# Fitting an antibody Fv to a charged helical face of a Cyanophyceae nucleotidyltransferase

The chemical problem at this site was that acidic, basic and hydrophobic side chains lay close together on a few helices and their adjoining loops. A binder had to cover the nonpolar surface while giving the neighboring charges suitable partners. The target was a nucleotidyltransferase from Cyanophyceae, or possibly one domain of it.

Target sequence: MATNRDAEAILDIVDAAQQIQRAVRALTLEAFQSDREKQAAVLYFYIIIGEATKRVSTELRSQFPDIPWRDMAGLRDIAAHQYDRVDLETIWIITQTSIPDLLTRLEPLLEPPEESQ

Starting Fv: VH: EVKLQESGPGLVAPSQSLSITCTVSGFSLLDYAVNWVRQPPGKGLEWLGMITRMSLKSYNSALKSRLSISKDNSKSQVFLKMNSLQTDDTARYYCARNLSRGEYFGLDYWGQGTSVTVSS VL: DIELTQSPASLAVSLGQRATISCRASKSVLKNGNEQLFWYQQKPGQPPKLLIYLASNRASGVPDRFWGSGSGTDFTLNIHPVEEEDAATYYCQHGDETVYTFGAGTKLEIK

The predicted pose of the binder on its target:
């Protein structure tokens, strides 16, 4: 059973991931590479994902080994340490392929019984 | 069946760039990290770098300025690029999969490796 | 960054005897309750093969005559009884989220 702290952390992760998707919606890689405001927003939300992941209990993490918890926690470090020479192509690839997969893997943790019909 | 296979140029001139492709099957690159390791003839193993499930990257600090690792999850391919080759970059180059999806930092499946000779 | 020192660089062991290979880390390899130390066997012309994970666990298909032990900074790989097919070079390895390191290797020869 997830704790309230775990539930809050998962919601923060999902919200941040969805904000990243909204920020890059309809952009090309070239457009993203030339838009510092979008870049800053995306990197900020990656920091949020990384920090929120560190708050998730080891007990919950062990129950869902398919979720890449280690990589998620590491997203803060890459976003925070790359602002001078941000590897935008890597950030783009993570955003385009890994973020949708992550949201799918997190879905079971978000569906409380009371929301089902 | 888990498999990894490297494909590279074989012979490269000094100062040129090396590109090697690791093609994987039997697992998803969204589930496992992949590492690059090289071995000069008659010598030991040297870790070059890795790319994680979510495409985070790390490199051997001594080589970082010359290395680039990337992947294409949909094609099940991992790429290594190394610039400014010298003769002491002559080695067999391996890709290897991390043991687990999580917190074990060992390498359970290795490709056969591809030989790269740097010679004029 | 952790350095791994293997000893000896080579050894020759008679069939049926025990081979003991040492790997010493410059810092503790313990992380979240796990000793992040791994052993590999490499025969000539072949890629390395994982033998031991997390210091003491045998990988799939590895005979029980191979075993690892140790904690913190000092680790050993033992082979007993040594068989002809064990002639190979053995490597220890450590890894974390950002850096992987191999020992220099130990060559085992059969007398």
């Amino acid at each position: 059973m997830a704790t309230n702290r775990d539930a809050e952390a998962i919601l923060d992760i999902v919200d941040a991931a969805q904000q990243i998707q909204r920020a890059v919606r309809a952009l090309t890689l070239e457009a993203f590479q030339s838009d510092r405001e979008k870049q800053a927003a995306v990197l900020y939300f990656y920091i949020i994902i990384g920090e929120a992941t560190k708050r998730v209990s080891t007990e919950l993490r062990s129950q869902f080994p398919d979720i890449p918890w280690r990589d998620m926690a590491g997203l803060r470090d890459i976003a925070a340490h790359q602002y001078d020479r941000v590897d935008l192509e890597t950030i783009w690839i993570i955003t385009q392929t890994s973020i949708p997969d992550l949201l799918t893997r997190l879905e079971p943790l978000l569906e409380p019984p009371e929301e089902s019909q | 069946e888990v498999k990894l296979q490297e494909s590279g140029p074989g012979l490269v001139a000094p100062s040129q760039s090396l590109s090697i492709t690791c093609t994987v099957s039997g697992f998803s690159l969204l589930d496992y990290a992949v590492n690059w390791v090289r071995q000069p003839p008659g010598k030991g193993l040297e870790w070059l770098g890795m790319i994680t499930r979510m495409s985070l990257k790390s490199y051997n600090s001594a080589l970082k300025s010359r290395l680039s690792i990337s992947k294409d999850n949909s094609k099940s391919q991992v790429f290594l690029k190394m610039n400014s080759l010298q003769t002491d970059d002559t080695a067999r180059y391996y890709c290897a999969r991390n043991l687990s999806r999580g917190e074990y930092f060992g390498l359970d499946y290795w490709g056969q490796g591809t030989s790269v000779t740097v010679s004029s | 960054d952790i350095e791994l020192t293997q000893s000896p660089a080579s050894l020759a062991v008679s069939l049926g005897q025990r081979a003991t290979i040492s790997c010493r880390a410059s810092k503790s390899v313990l992380k979240n309750g796990n000793e992040q130390l791994f052993w590999y066997q490499q025969k000539p012309g072949q890629p390395p093969k994982l033998l031991i994970y997390l210091a003491s666990n045998r990988a799939s298909g590895v005979p029980d005559r191979f075993w690892g032990s140790g904690s913190g900074t000092d680790f050993t790989l033992n082979i007993h009884p040594v068989e002809e097919e064990d002639a190979a070079t053995y490597y220890c390895q450590h890894g974390d989220e950002t850096v992987y390191t191999f020992g220099a290797g130990t060559k085992l020869e059969i007398k």

All structures and outcomes here were computed, so every statement about binding is a prediction from a modeled interface. Numbering runs sequentially along each chain, with no antibody scheme applied. Binder residues carry VH or VL, and all others belong to the target. Each round tested one mutation on the working design, meaning the best one so far.

## The CDR-H2 and CDR-H3 contacts

Per the model, VH R53M in round 1 probably lowered affinity. The CDR-H2 arginine had hydrogen-bonded to the backbone of D66, rested against P68 and bonded to D71 through its own backbone. The variant could not be placed reliably. Methionine removed a positive charge near R105, but presumably the lost side-chain hydrogen bond mattered more.

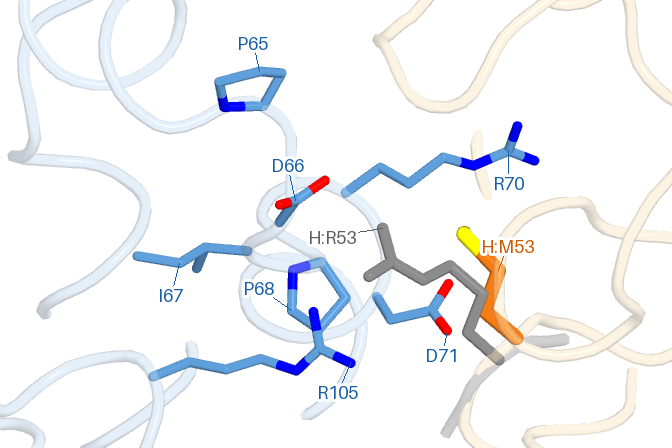
VH R53M near target D66, P68, D71 and R105, with the old side chain gray, the new one orange and target residues blue. Only one of the repeated predictions is pictured each time, with dashes for its possible hydrogen bonds; the text follows the consensus of the predictions, so the two can differ.

In round 2, the VH G102R variant was predicted to bind less strongly than the working design. This CDR-H3 glycine had made a backbone hydrogen bond to R70. No dependable complex emerged, so crowding or repulsion from R70 were only possible explanations.

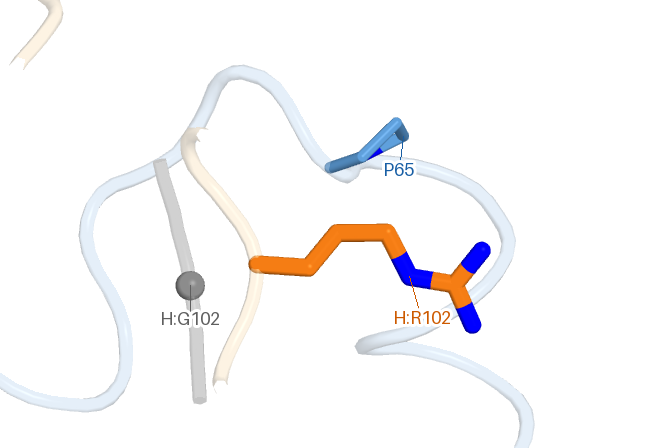
VH G102R with target P65.

After VH L56N in round 3, the binder showed a large loss in computed affinity. The CDR-H2 leucine had lain across D71, G74 and I78, where the glycine's missing side chain leaves room on the helix. Asparagine gave no trustworthy pose, and a polar amide was probably a poor cover for that patch.

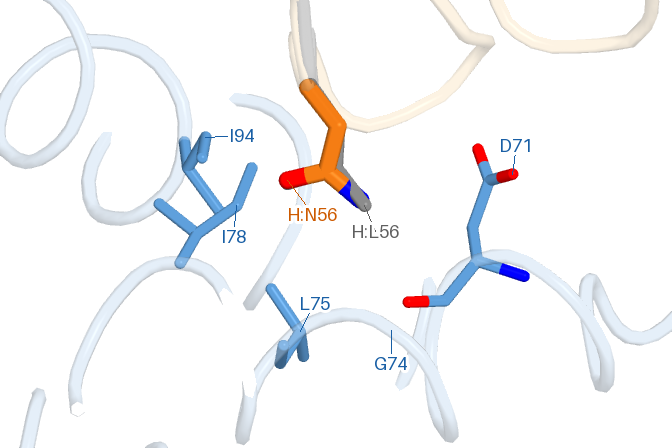
VH L56N, laid onto the earlier design's pose, with target D71, G74 and I78.

The model suggested that VH G102Y, in round 4, weakened binding greatly. The position of the complex became uncertain, and with it the glycine's bond to R70. Tyrosine is uncharged, so its bulk was a likelier cause than repulsion.

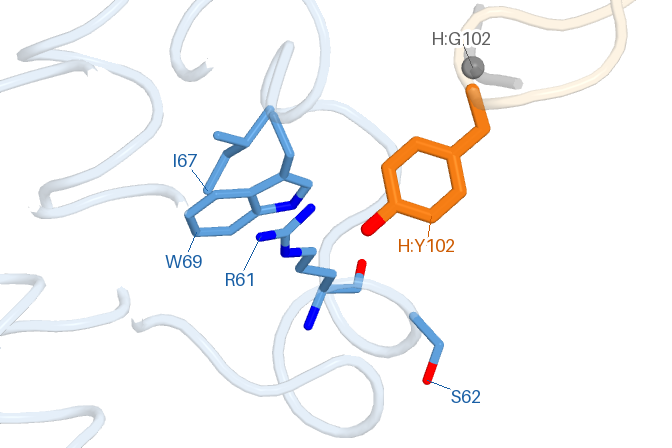
VH G102Y with target R61, S62, I67 and W69.

Round 5's VH M54F variant was expected to bind far less strongly. The CDR-H2 methionine had nestled among P68, D71, M72 and S98, with a backbone hydrogen bond to D71. Phenylalanine found no convincing fit. Both are hydrophobic, so I would infer that this recess suited a flexible chain better than a rigid ring.

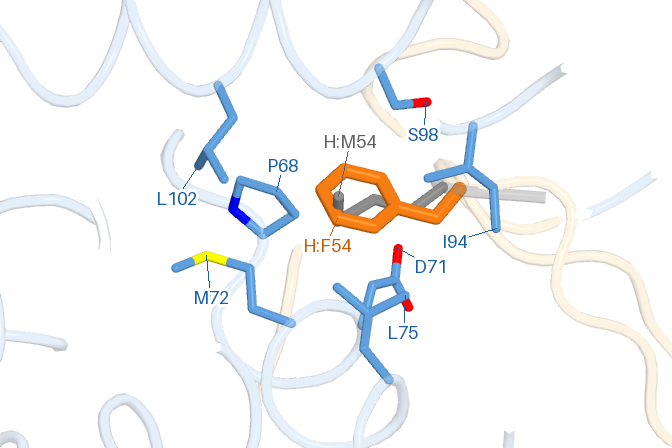
VH M54F with target P68, D71, M72, S98 and L102.

With VH R101E in round 6, predicted affinity fell steeply. The CDR-H3 arginine had formed a salt bridge with D66, despite sitting near R105. The variant's pose was unresolved, but reversing the charge would have put one acid against another. The starting design therefore remained the working design.

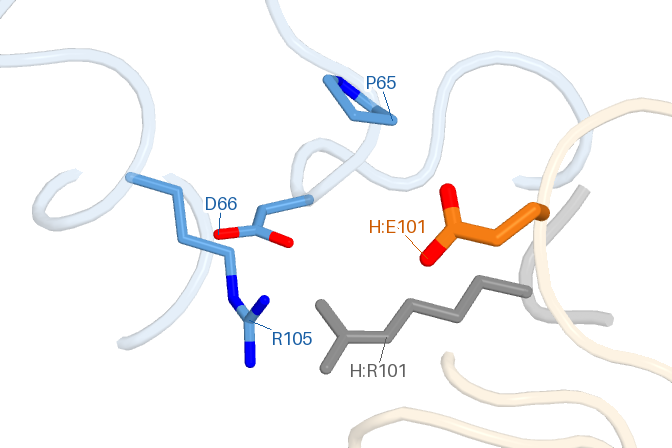
VH R101E, laid onto the earlier design's pose, with target P65, D66 and R105.

## The margins of the VH footprint

Per the model, VH S55V in round 7 probably raised affinity. The CDR-H2 serine had only grazed T90, I93 and I94, whereas valine settled against I94. A small branched hydrocarbon plausibly matched this isoleucine-rich surface better than a hydroxyl did. The mutation joined the working design.

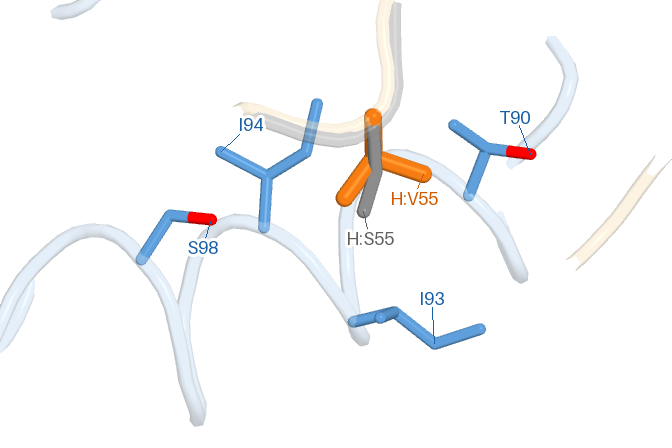
VH S55V with target T90, I93, I94 and S98.

In round 8, the VH Y59W variant was predicted to bind much less strongly. This CDR-H2 tyrosine had no persistent contact with the target, yet tryptophan left the complex poorly defined. The contacts did not explain the result, though the larger ring may have disturbed the Fv itself.

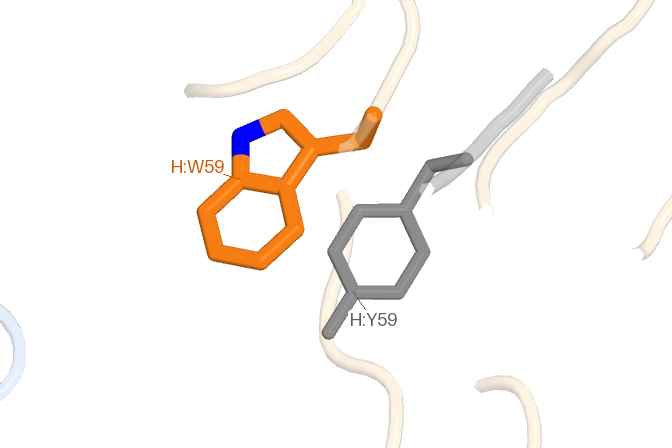
VH Y59W, with no target residue close enough to be drawn.

After VH F105L in round 9, the binder showed a gain in modeled affinity, and the mutation was kept. The CDR-H3 phenylalanine had leaned on R70, while leucine merely brushed it. Less contact could not itself account for the gain, but a smaller side chain may have eased the fit around that arginine.

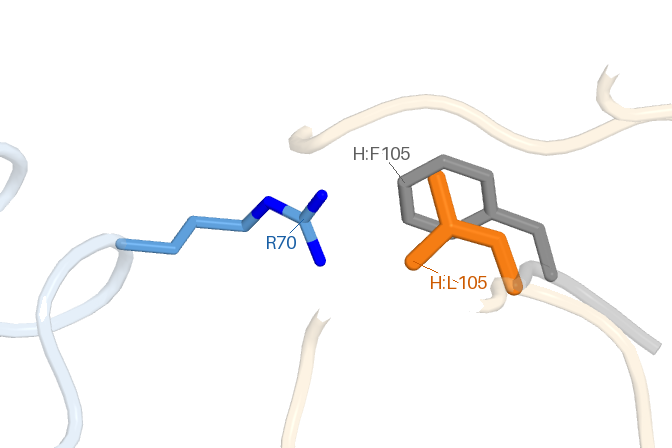
VH F105L with target R70.

## CDR-L3 and the CDR-H2 arginine

The model indicated that VL T98F, in round 10, strengthened binding, and it was carried forward. Threonine at this CDR-L3 position had made no steady contact. Phenylalanine reached R70 and G74, and neighboring VL E97 gained a backbone hydrogen bond to R70. A flat ring can lie against both an arginine and the exposed helix at a glycine, which likely helped.

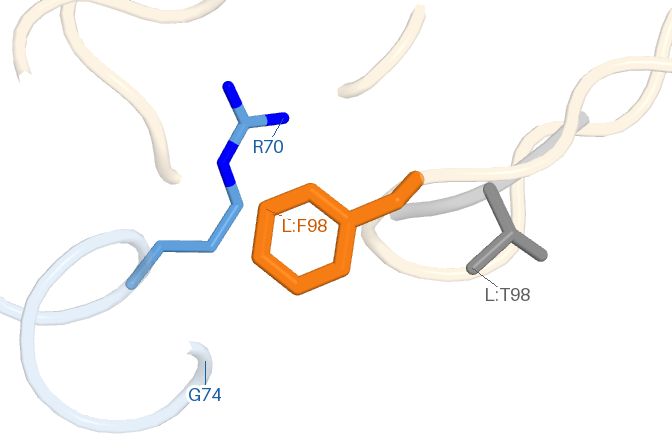
VL T98F with target R70 and G74.

Round 11's VH R53Y variant was expected to bind far more weakly than the working design. Arginine's contacts with D66, P68 and D71 gave way to an uncertain pose. Together with round 1, this suggested that neither a nonpolar chain nor an aromatic hydroxyl could replace a long, charged hydrogen-bond donor here.

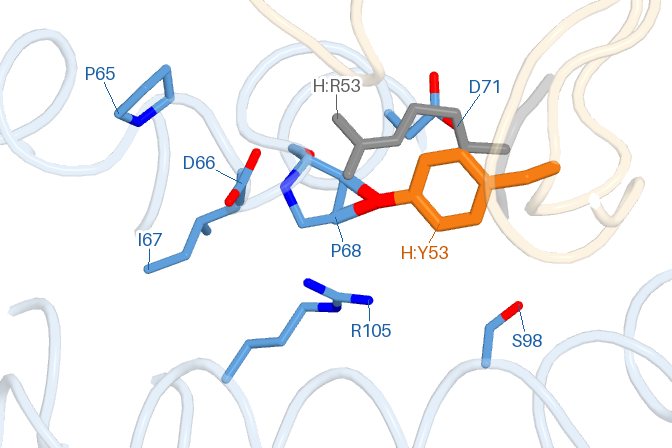
VH R53Y with target D66, P68, D71 and R105.

With VL F98D in round 12, the binder lost predicted affinity. Aspartate held no lasting contact where the ring had covered R70 and G74, and the VL E97 backbone bond disappeared. VH V55 regained contact with I94, but that evidently did not compensate. Simply putting an acid near R70 did not produce a salt bridge.

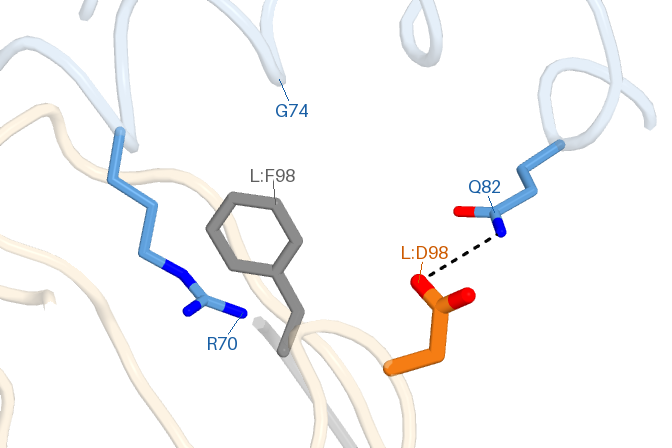
VL F98D with target R70, G74 and Q82.

## Around target R70

Per the model, VH N98E in round 13 probably boosted affinity. Asparagine at the base of CDR-H3 had hardly reached R70, whereas glutamate formed a salt bridge with it. The extra length and negative charge apparently supplied a well-placed partner, and the mutation entered the working design.

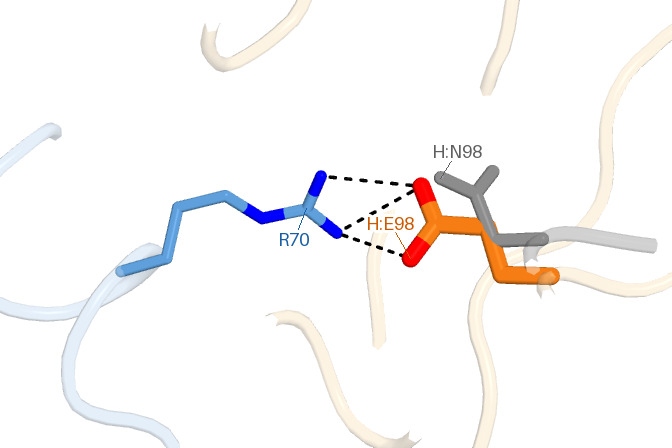
VH N98E with target R70.

In round 14, the VL F98E variant was predicted to bind far less strongly. The ring's contacts with R70 and G74 were lost, and the new carboxylate sat near D77. VL E97 still touched R70 but gave up its backbone bond. Repulsion from D77 may explain why glutamate cost more than the shorter aspartate had.

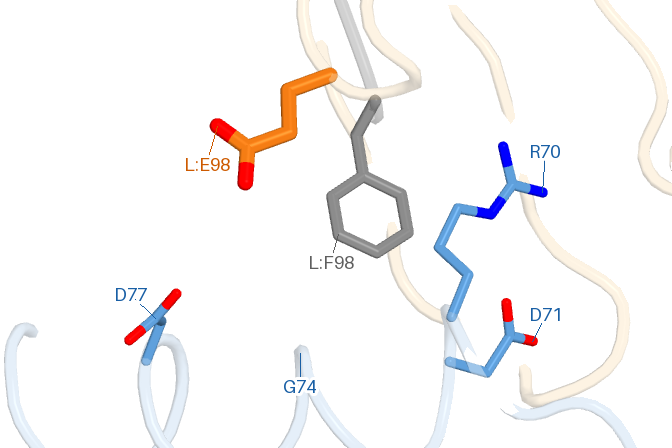
VL F98E with target R70, D71, G74 and D77.

After VH G102P in round 15, computed affinity was about level with the working design, which stayed unchanged. By then the glycine only skimmed R70, and proline made similarly faint contact with P65. VL Y100 gained a hydrogen bond to R70 and VH R101 was no longer close to R105, with no net benefit.

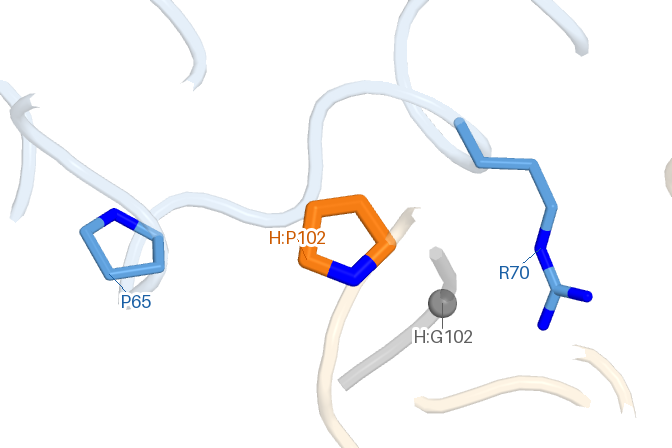
VH G102P with target P65 and R70.

The model suggested that VH G102E, in round 16, left affinity essentially unchanged, so glycine stayed. Glutamate lay against P68 and R70 and hydrogen-bonded to the R70 backbone, but it also approached D71, which may have canceled the gain. This position thus seemed to tolerate moderate side chains, although the larger arginine and tyrosine had been tested on a different background.

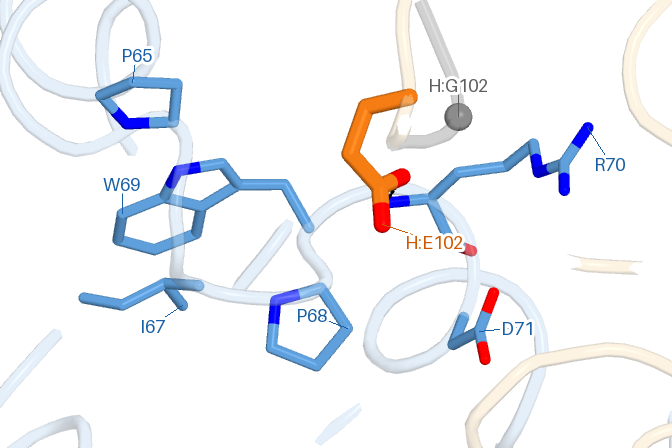
VH G102E with target P68, R70 and D71.

## The whole interface

The best design came from round 13 and combined VH S55V, VH N98E, VH F105L and VL T98F. It was predicted to bind far better than the start, with a confidently modeled interface.

Final Fv: VH: EVKLQESGPGLVAPSQSLSITCTVSGFSLLDYAVNWVRQPPGKGLEWLGMITRMVLKSYNSALKSRLSISKDNSKSQVFLKMNSLQTDDTARYYCARELSRGEYLGLDYWGQGTSVTVSS VL: DIELTQSPASLAVSLGQRATISCRASKSVLKNGNEQLFWYQQKPGQPPKLLIYLASNRASGVPDRFWGSGSGTDFTLNIHPVEEEDAATYYCQHGDEFVYTFGAGTKLEIK

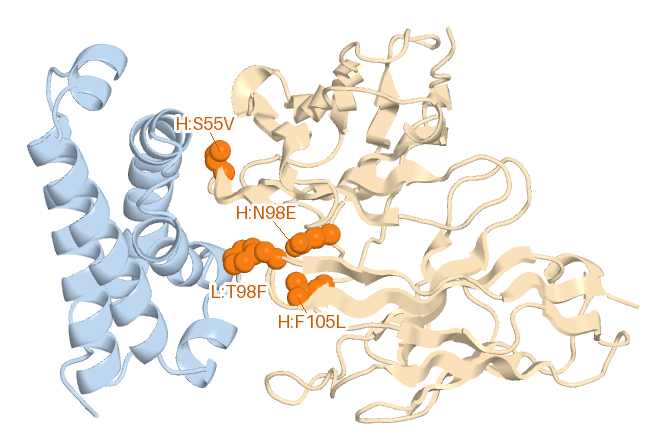
The final complex, with the target pale blue, the binder pale orange and the side chains changed from the start as orange spheres.

The predictions favored a CDR-H2 that matched the helical face closely: arginine at VH 53 for the D66 backbone, flexible methionine at VH 54 between P68 and S98, and leucine at VH 56 over G74 and I78. Valine suited VH 55 beside I93 and I94, touching I93 in the final model. VH T52 to D71, VH K57 to T90 and VH D31 to R105 added polar contacts, though none was tested by mutation.

On the other side, the predictions favored arginine at VH 101 to pair with D66, and a mixed set of partners around R70: glutamate at VH 98, leucine at VH 105, phenylalanine at VL 98 and the backbone of VL E97. They disfavored acids at VL 98 or VH 101, a polar amide at VH 56, replacing the VH 53 arginine, and bulkier residues at VH 54, VH 59 or VH 102.